The starting design was a nanobody against a HigA2-like helix-turn-helix domain-containing protein from Pseudomonadota.

Target: MKLRSEIMLALKDYIHRVHLSQSQAAKAFGVTQPRISDFTSGKVDEFGLDALVNMAGKAGLRVELHILEVAR

Starting design: QVQLQESGGGLVQAGGSLRLSCAASRSIDDINILNWYRQPPGMQRELVATINVNESIIYADSVKGRFTISRDRARNTVYLQMNSLKPEDTGVYYCNAFNQWVTSGGADDYWGQGTQVTVSS

Predicted starting complex, target first:
């Protein structure tokens, strides 16, 4: 799942770039601190696309989707 | 392209207040994340405060209750109100305007030149 992986990388990069603690990252992403612990410890399969998009939106990261016309 | 200019730094006695301003060269309504960092003498730069497009605010524990970040969209300016200043608040304060683009992997990352804050005991 390419989009899911891209959002996860961006969220991890944001934590490191801004120097957020786990409690600060929880607040930034709108999730609990145990949820952030799961995220940073690599339990990535527990994060679906909708959860990741919501976390990115709460943090203020920009998500752009380019919908291409597809012949059917 | 955004240019940021900090102002309002200076020398102040402990217990005093300063208000830092960060003026942008154009509208920054398209910039989602606005930060203040500081670099104490001989130390690494550290986050002081962040405010995002959703008005979610995060402060470093060392400044909670004493500092307030805000923005004035009409004036393209970000502020840091610093009250109850302590000598350990001494350092160069930097304004940062930041976007991160998830799908493209790109980022907008603009920094000011910094303004010196010195708090004497």
């Amino acid at each position: 799942m390419k989009l899911r992986s891209e959002i996860m990388l961006a969220l991890k990069d944001y934590i490191h770039r801004v120097h957020l603690s786990q409690s600060q990252a929880a607040k930034a992403f709108g999730v609990t601190q145990p949820r952030i612990s799961d995220f940073t410890s690599g339990k990535v399969d527990e994060f679906g696309l909708d959860a990741l998009v919501n976390m990115a939106g709460k943090a203020g990261l920009r998500v752009e989707l380019h919908i291409l016309e597809v012949a059917r | 392209q955004v240019q940021l200019q900090e102002s309002g730094g200076g020398l102040v006695q402990a217990g005093g207040s300063l208000r830092l301003s960060c003026a942008a060269s154009r509208s920054i309504d398209d910039i989602n994340i606005l930060n203040w960092y500081r670099q104490p003498p001989g130390m690494q730069r550290e986050l002081v405060a962040t405010i995002n497009v959703n008005e979610s605010i995060i402060y470093a524990d060392s400044v909670k209750g004493r500092f307030t970040i805000s923005r004035d969209r009409a004036r393209n300016t970000v502020y840091l109100q610093m009250n109850s200043l302590k000598p350990e608040d001494t350092g160069v304060y930097y304004c940062n305007a930041f976007n991160q683009w998830v799908t493209s992997g790109g980022a907008d990352d603009y920094w000011g030149q910094g303004t010196q804050v010195t708090v004497s005991s």

Numbering is sequential along each chain, not by an antibody scheme. Binder CDR3 paired backbone to backbone with target R62 and lay against the helix bearing I7, A10, Y14 and R17. CDR1 met target G60 and R62, while CDR2 reached Q24, K27, A28 and the G57–A59 backbone. All structures and binding effects were computed rather than measured. Mutations always refer to the binder.

## Design 1: N32R, V102T, T103F

N32 hydrogen-bonded to target G60 and R62, V102 nestled among target residues including I7, L61 and V63, and T103 bonded to the E64 backbone. Introduced together, the mutations lowered predicted affinity. No reliable pose emerged. A hydroxyl in valine's nonpolar site may have been costly, but was not tested alone.

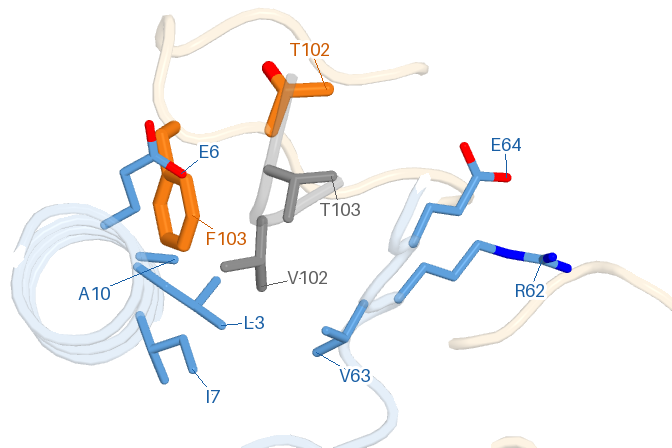
T103F and V102T, laid onto the earlier pose, near target I7, V63 and E64 (old side chains gray, new orange, target blue). The close-ups each come from a single predicted structure, whose polar contacts are dashed; the text follows the consensus of the predictions, so the two can differ.

## Design 2: N32R, S56L, F98Y

N32 engaged target G60 and R62, S56 had no stable contact, and F98 lay against Y14 and R17. Grafting these mutations onto the starting design greatly improved its predicted grip, making this the running best. R32 kept the G60 backbone bond despite the like charge of R62, L56 covered target K27 and A28, and Y98 rested on R17. Leucine's added nonpolar contact plausibly helped, though the contributions were not separated.

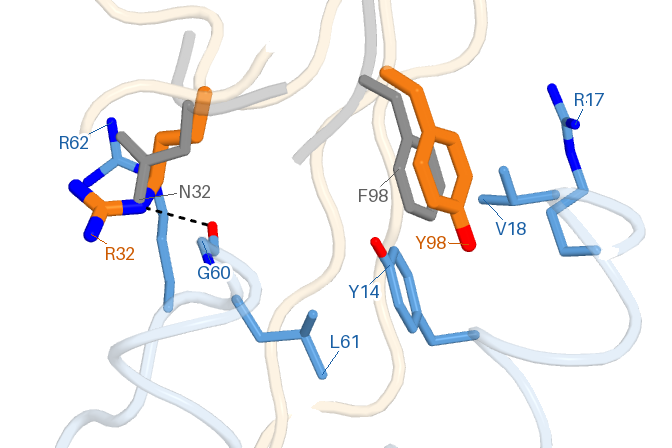
N32R and F98Y with target Y14, R17, G60 and R62.

## Design 3: Q100G, T103F, A107V

Q100 bonded to the target A10 backbone and touched Y14 and L61, T103 bonded to the E64 backbone, and A107 had no lasting partner. With these mutations, predicted binding stayed about where it was, and they were not kept. G100 retained only its backbone pairing with target R62, F103 settled against L3, E6, I7, V63 and L65, and V107 grazed D13 and R17. Gains and losses may have cancelled.

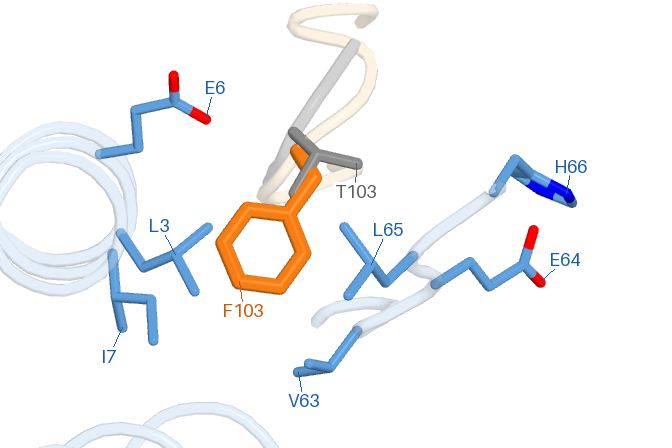
T103F with target L3, I7, V63 and L65.

## Design 4: D30N, Q100G, D109S

D30's backbone bonded to target R62, Q100 spanned A10, Y14 and L61, and D109 formed a salt bridge with R17. The substitutions severely compromised predicted affinity. N30 only brushed R62, G100 lost the side-chain contacts, and S109 left R17 without that bridge. These losses probably compounded.

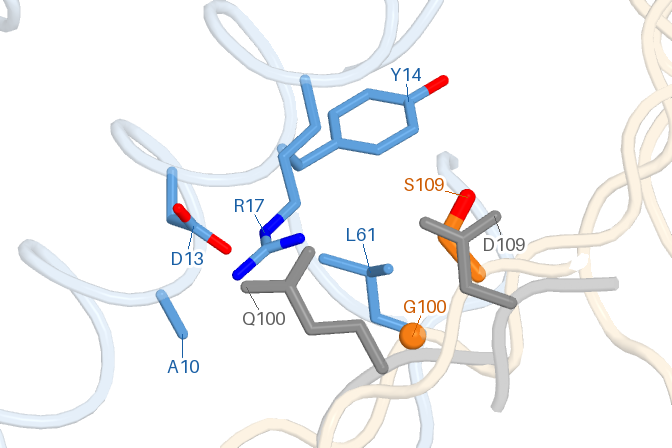
Q100G and D109S with target A10, Y14 and R17.

## Design 5: N52R, N99Y, V102T

N52 bonded to the backbone of target K58 and A59, N99 skimmed R62, and V102 sat among I7, A10, L61 and V63. Grafting these mutations onto the running best greatly loosened its predicted grip. No dependable pose was found, as in the earlier design containing V102T, although either other mutation could have been responsible.

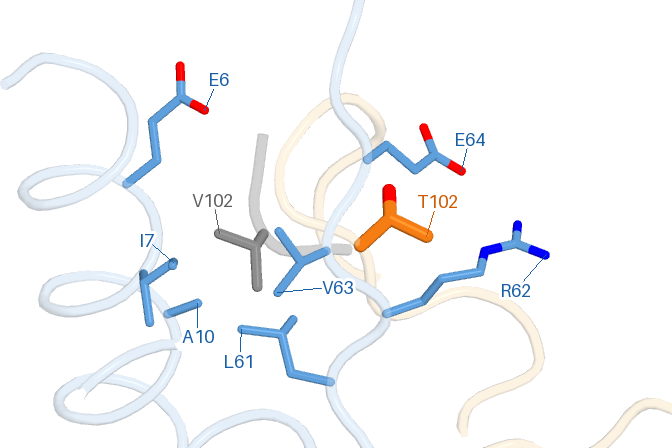
V102T with target I7, A10, L61 and V63.

## Design 6: R32G

R32 bonded to the target G60 backbone and lay along R62. With glycine there, predicted binding became much worse. G32 hardly reached G60, and binder Y37 and Y59 lost their bonds to target V18 and Q24. Arginine's contacts apparently outweighed any repulsion from R62.

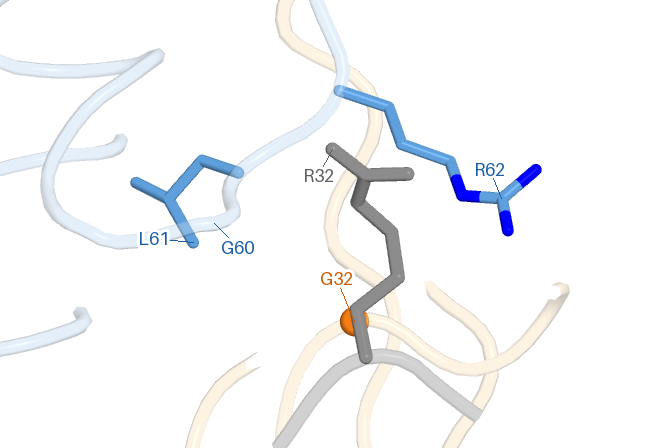
R32G with target G60, L61 and R62.

## Design 7: Y98E

Y98 rested on target R17. Introducing glutamate sharply reduced predicted affinity. E98 formed a salt bridge with R17, but binder Y37 lost target V18 and binder Q100 lost its bond to A10. Charge pairing seemed a poor substitute for a broad ring against arginine.

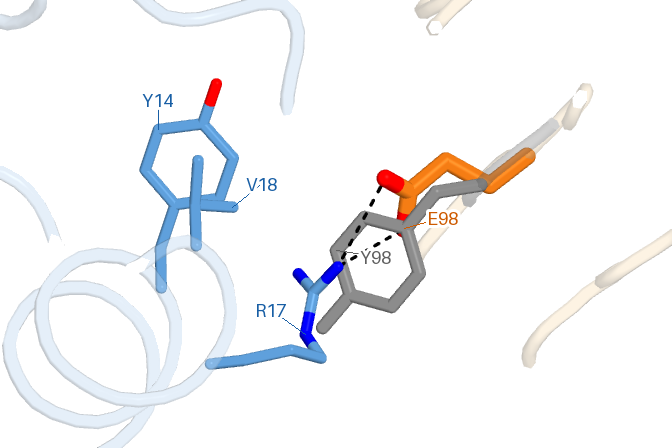
Y98E with target Y14, R17 and V18.

## Design 8: Q100G

Q100 contacted target A10, Y14 and L61 and paired with the R62 backbone. Grafted alone onto the running best, Q100G loosened its predicted grip. Of these contacts only the backbone pairing survived, suggesting that the side chain mattered and that something in design 3 had offset its loss.

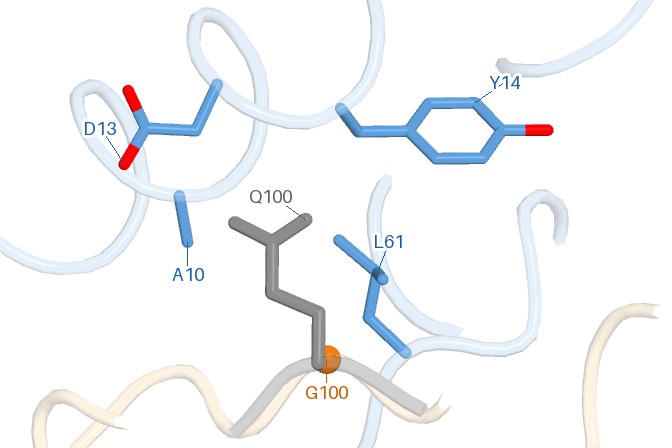
Q100G with target A10, Y14 and L61.

## Design 9: R32F, I57F, Y98I

R32 engaged target G60 and R62, I57's backbone bonded to K27, and Y98 leaned on R17. After these substitutions, predicted binding was far weaker. F57 kept its bond, but F32 found no stable partner and I98 only grazed target V18. Losing the contacts at 32 and 98 probably outweighed the added hydrophobicity.

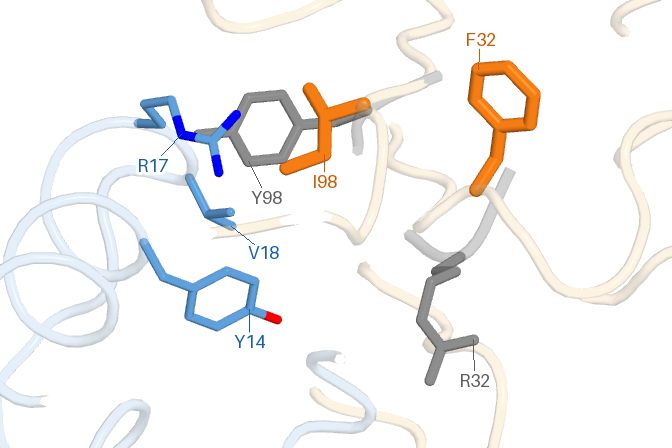
R32F and Y98I with target Y14, R17 and V18, the old binder laid onto the new pose.

## Design 10: N52S

N52 hydrogen-bonded to the backbone of target K58 and A59. Introducing serine severely compromised predicted affinity, and the complex could not be modelled with confidence. Serine was presumably too short to reproduce the amide's bonds at this helix end.

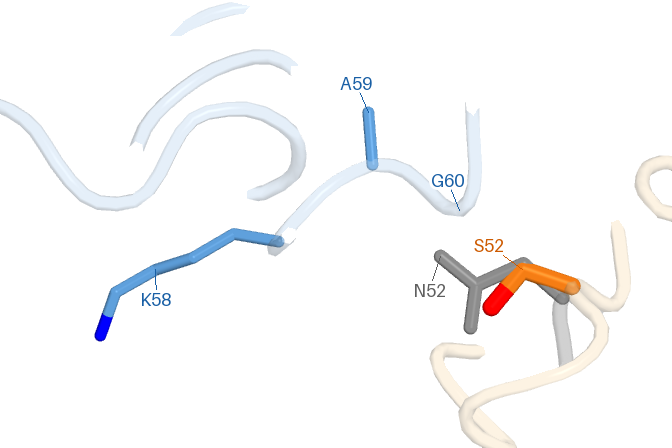
N52S with target K58, A59 and G60.

## Design 11: Y98G

Y98 lay against target R17. Grafting Y98G onto the running best greatly weakened its predicted grip. No trustworthy pose remained, consistent with a need for the ring, although glycine may also have made the base of CDR3 too flexible.

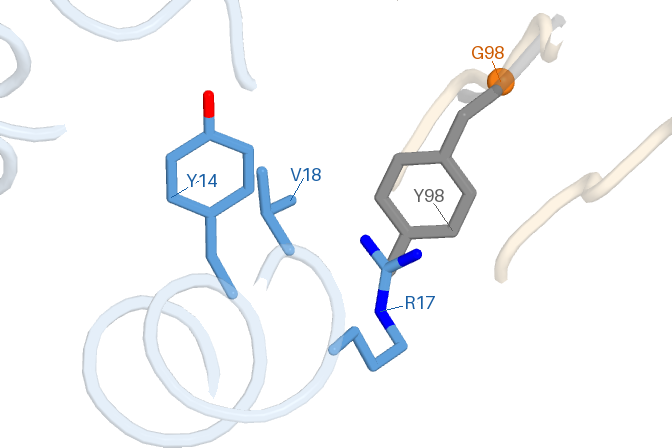
Y98G with target Y14, R17 and V18.

## Design 12: N54F, I57L, D108R

N54 bonded to the backbone of target G57, I57's backbone bonded to K27, and D108 had no regular partner. With these mutations, predicted binding fell steeply. L57 kept its bond and R108 remained unengaged, while F54 merely brushed target G57, K58 and G60. The lost amide bond was a plausible cause, though it was not isolated.

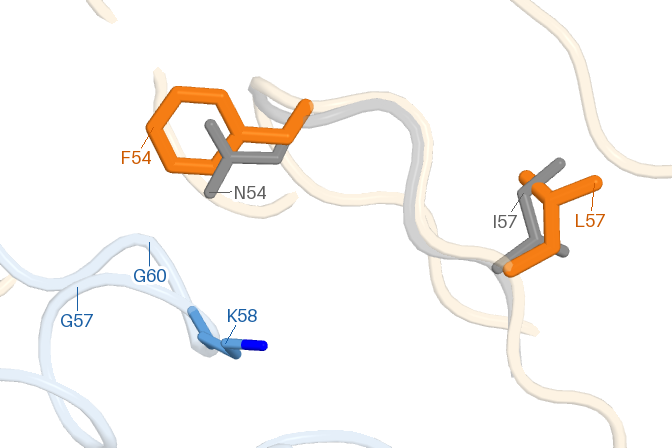
N54F and I57L with target G57, K58 and G60.

## Design 13: G106R

G106, in CDR3, made no stable target contact. Introducing arginine improved predicted affinity, and this design became the running best. R106 made no stable contact either, so the contacts did not explain the gain.

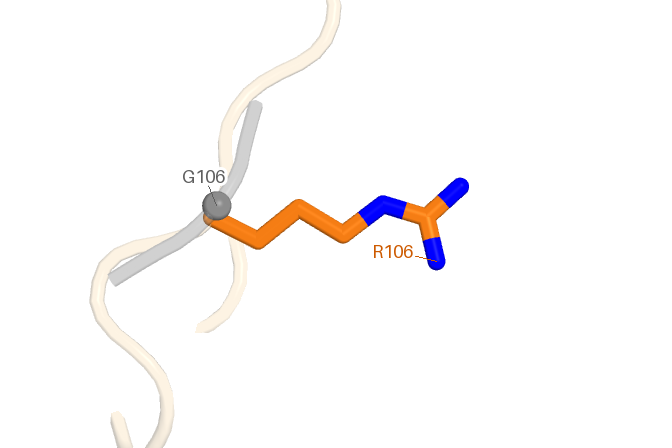
G106R, with no target residue close enough to draw.

## Design 14: I58E

Binder I58 lay against target Q24, K27 and A28. Grafting I58E onto the running best greatly loosened its predicted grip. E58 formed a salt bridge with K27 but lost A28, and binder I57 lost its backbone bond to K27. This patch appeared to prefer nonpolar cover to an opposite charge.

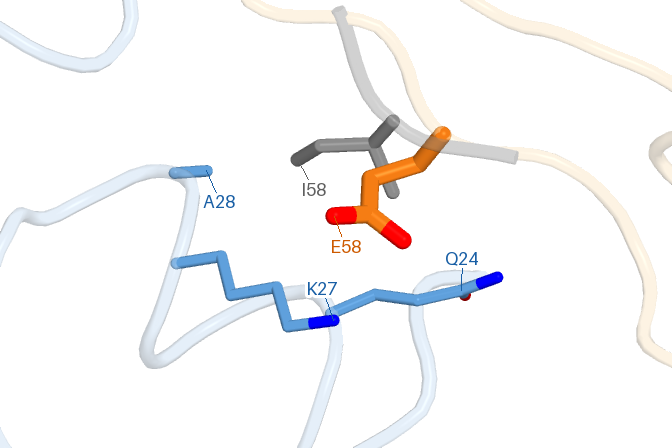
I58E with target Q24, K27 and A28.

## Design 15: I33V

I33 sat against target Y14. With the shorter valine, predicted binding worsened. V33 still touched Y14, so the contacts gave no clear reason, though one carbon fewer may have left a looser fit.

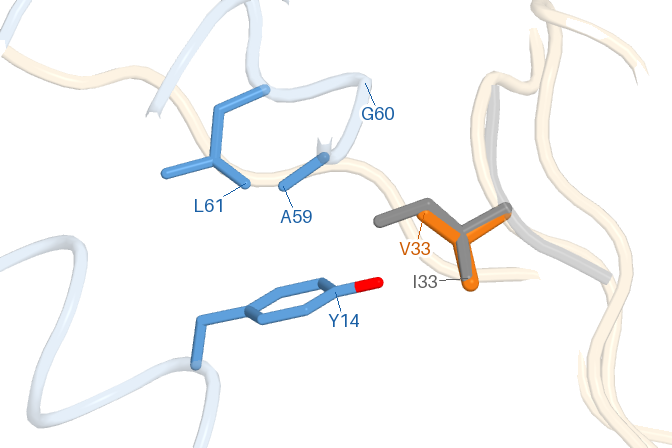
I33V with target Y14, A59, G60 and L61.

## Design 16: D30G

D30 bonded to target R62 through its backbone. Introducing glycine left predicted affinity essentially conserved, and the running best stood. G30 made the same bond, suggesting that the carboxylate was dispensable.

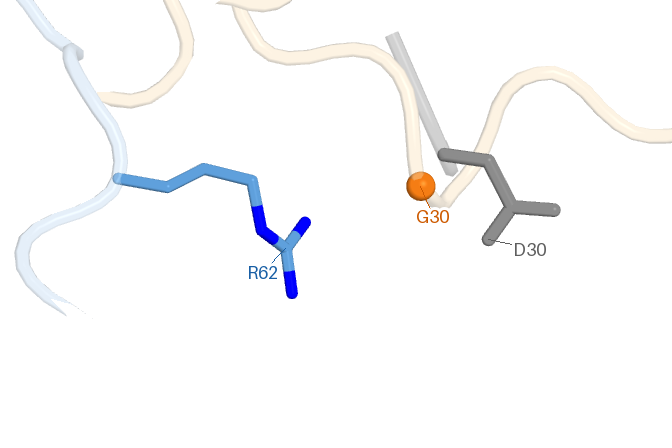
D30G with target R62.

## Design 17: T103F

In the running best, T103 only grazed target L3, E6, E64 and H66. Grafting T103F onto it improved its predicted grip, and the mutation was carried forward. F103 packed against target L3, E6, I7, V63 and L65, apparently filling a largely hydrophobic site that threonine had left open. This supported the idea that it had offset Q100G in design 3.

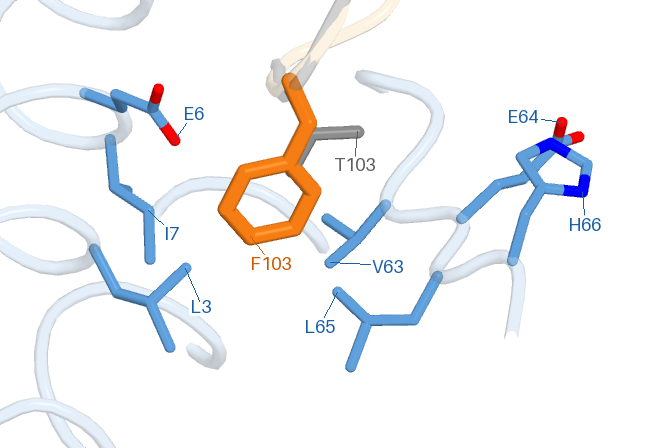
T103F with target L3, E6, I7, V63 and L65.

## Design 18: N99Q

N99 lightly touched target R62. With glutamine there, predicted binding became worse, and the mutation was dropped. Q99 gained a hydrogen bond to R62, but binder Q100 lost target Y14 and binder W101 lost its bond to E64. The longer side chain may have displaced its neighbours.

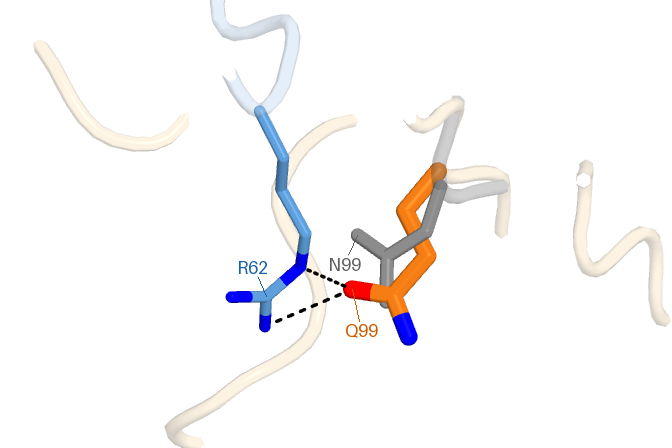
N99Q with target R62.

## Final design

Design 17 was the overall best, combining N32R, S56L, F98Y, T103F and G106R. Its interface was modelled with confidence, and its predicted binding was far stronger than the starting design's.

Final sequence: QVQLQESGGGLVQAGGSLRLSCAASRSIDDIRILNWYRQPPGMQRELVATINVNELIIYADSVKGRFTISRDRARNTVYLQMNSLKPEDTGVYYCNAYNQWVFSGRADDYWGQGTQVTVSS

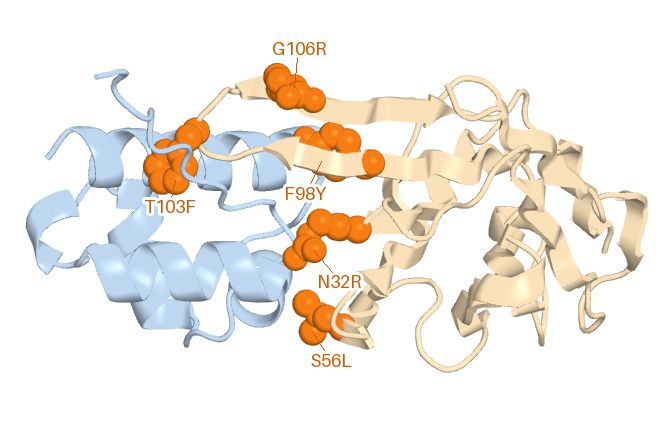
The final complex, with the target pale blue, the binder pale orange and side chains differing from the start as orange spheres.

The predictions favored a CDR3 that paired with the target R62 backbone, with glutamine at 100 reaching A10 and Y14, and nonpolar V102 and F103 covering the patch around L3, I7, L61, V63 and L65. Target R17 was best met by an aromatic ring at binder 98, with D109 supplying the opposite charge. In CDR1, they favored R32 against target G60 and I33 against Y14. In CDR2, they favored asparagines at 52 and 54 for the target G57–A59 backbone, and aliphatic L56 and I58 over K27 and A28. Support for L56, N54, V102 and D109 came only from contacts and combined mutations.

The predictions disfavored shrinking binder residues 32, 33, 52, 98 or 100, lengthening N99, and trading the packing at 58 or 98 for a salt bridge.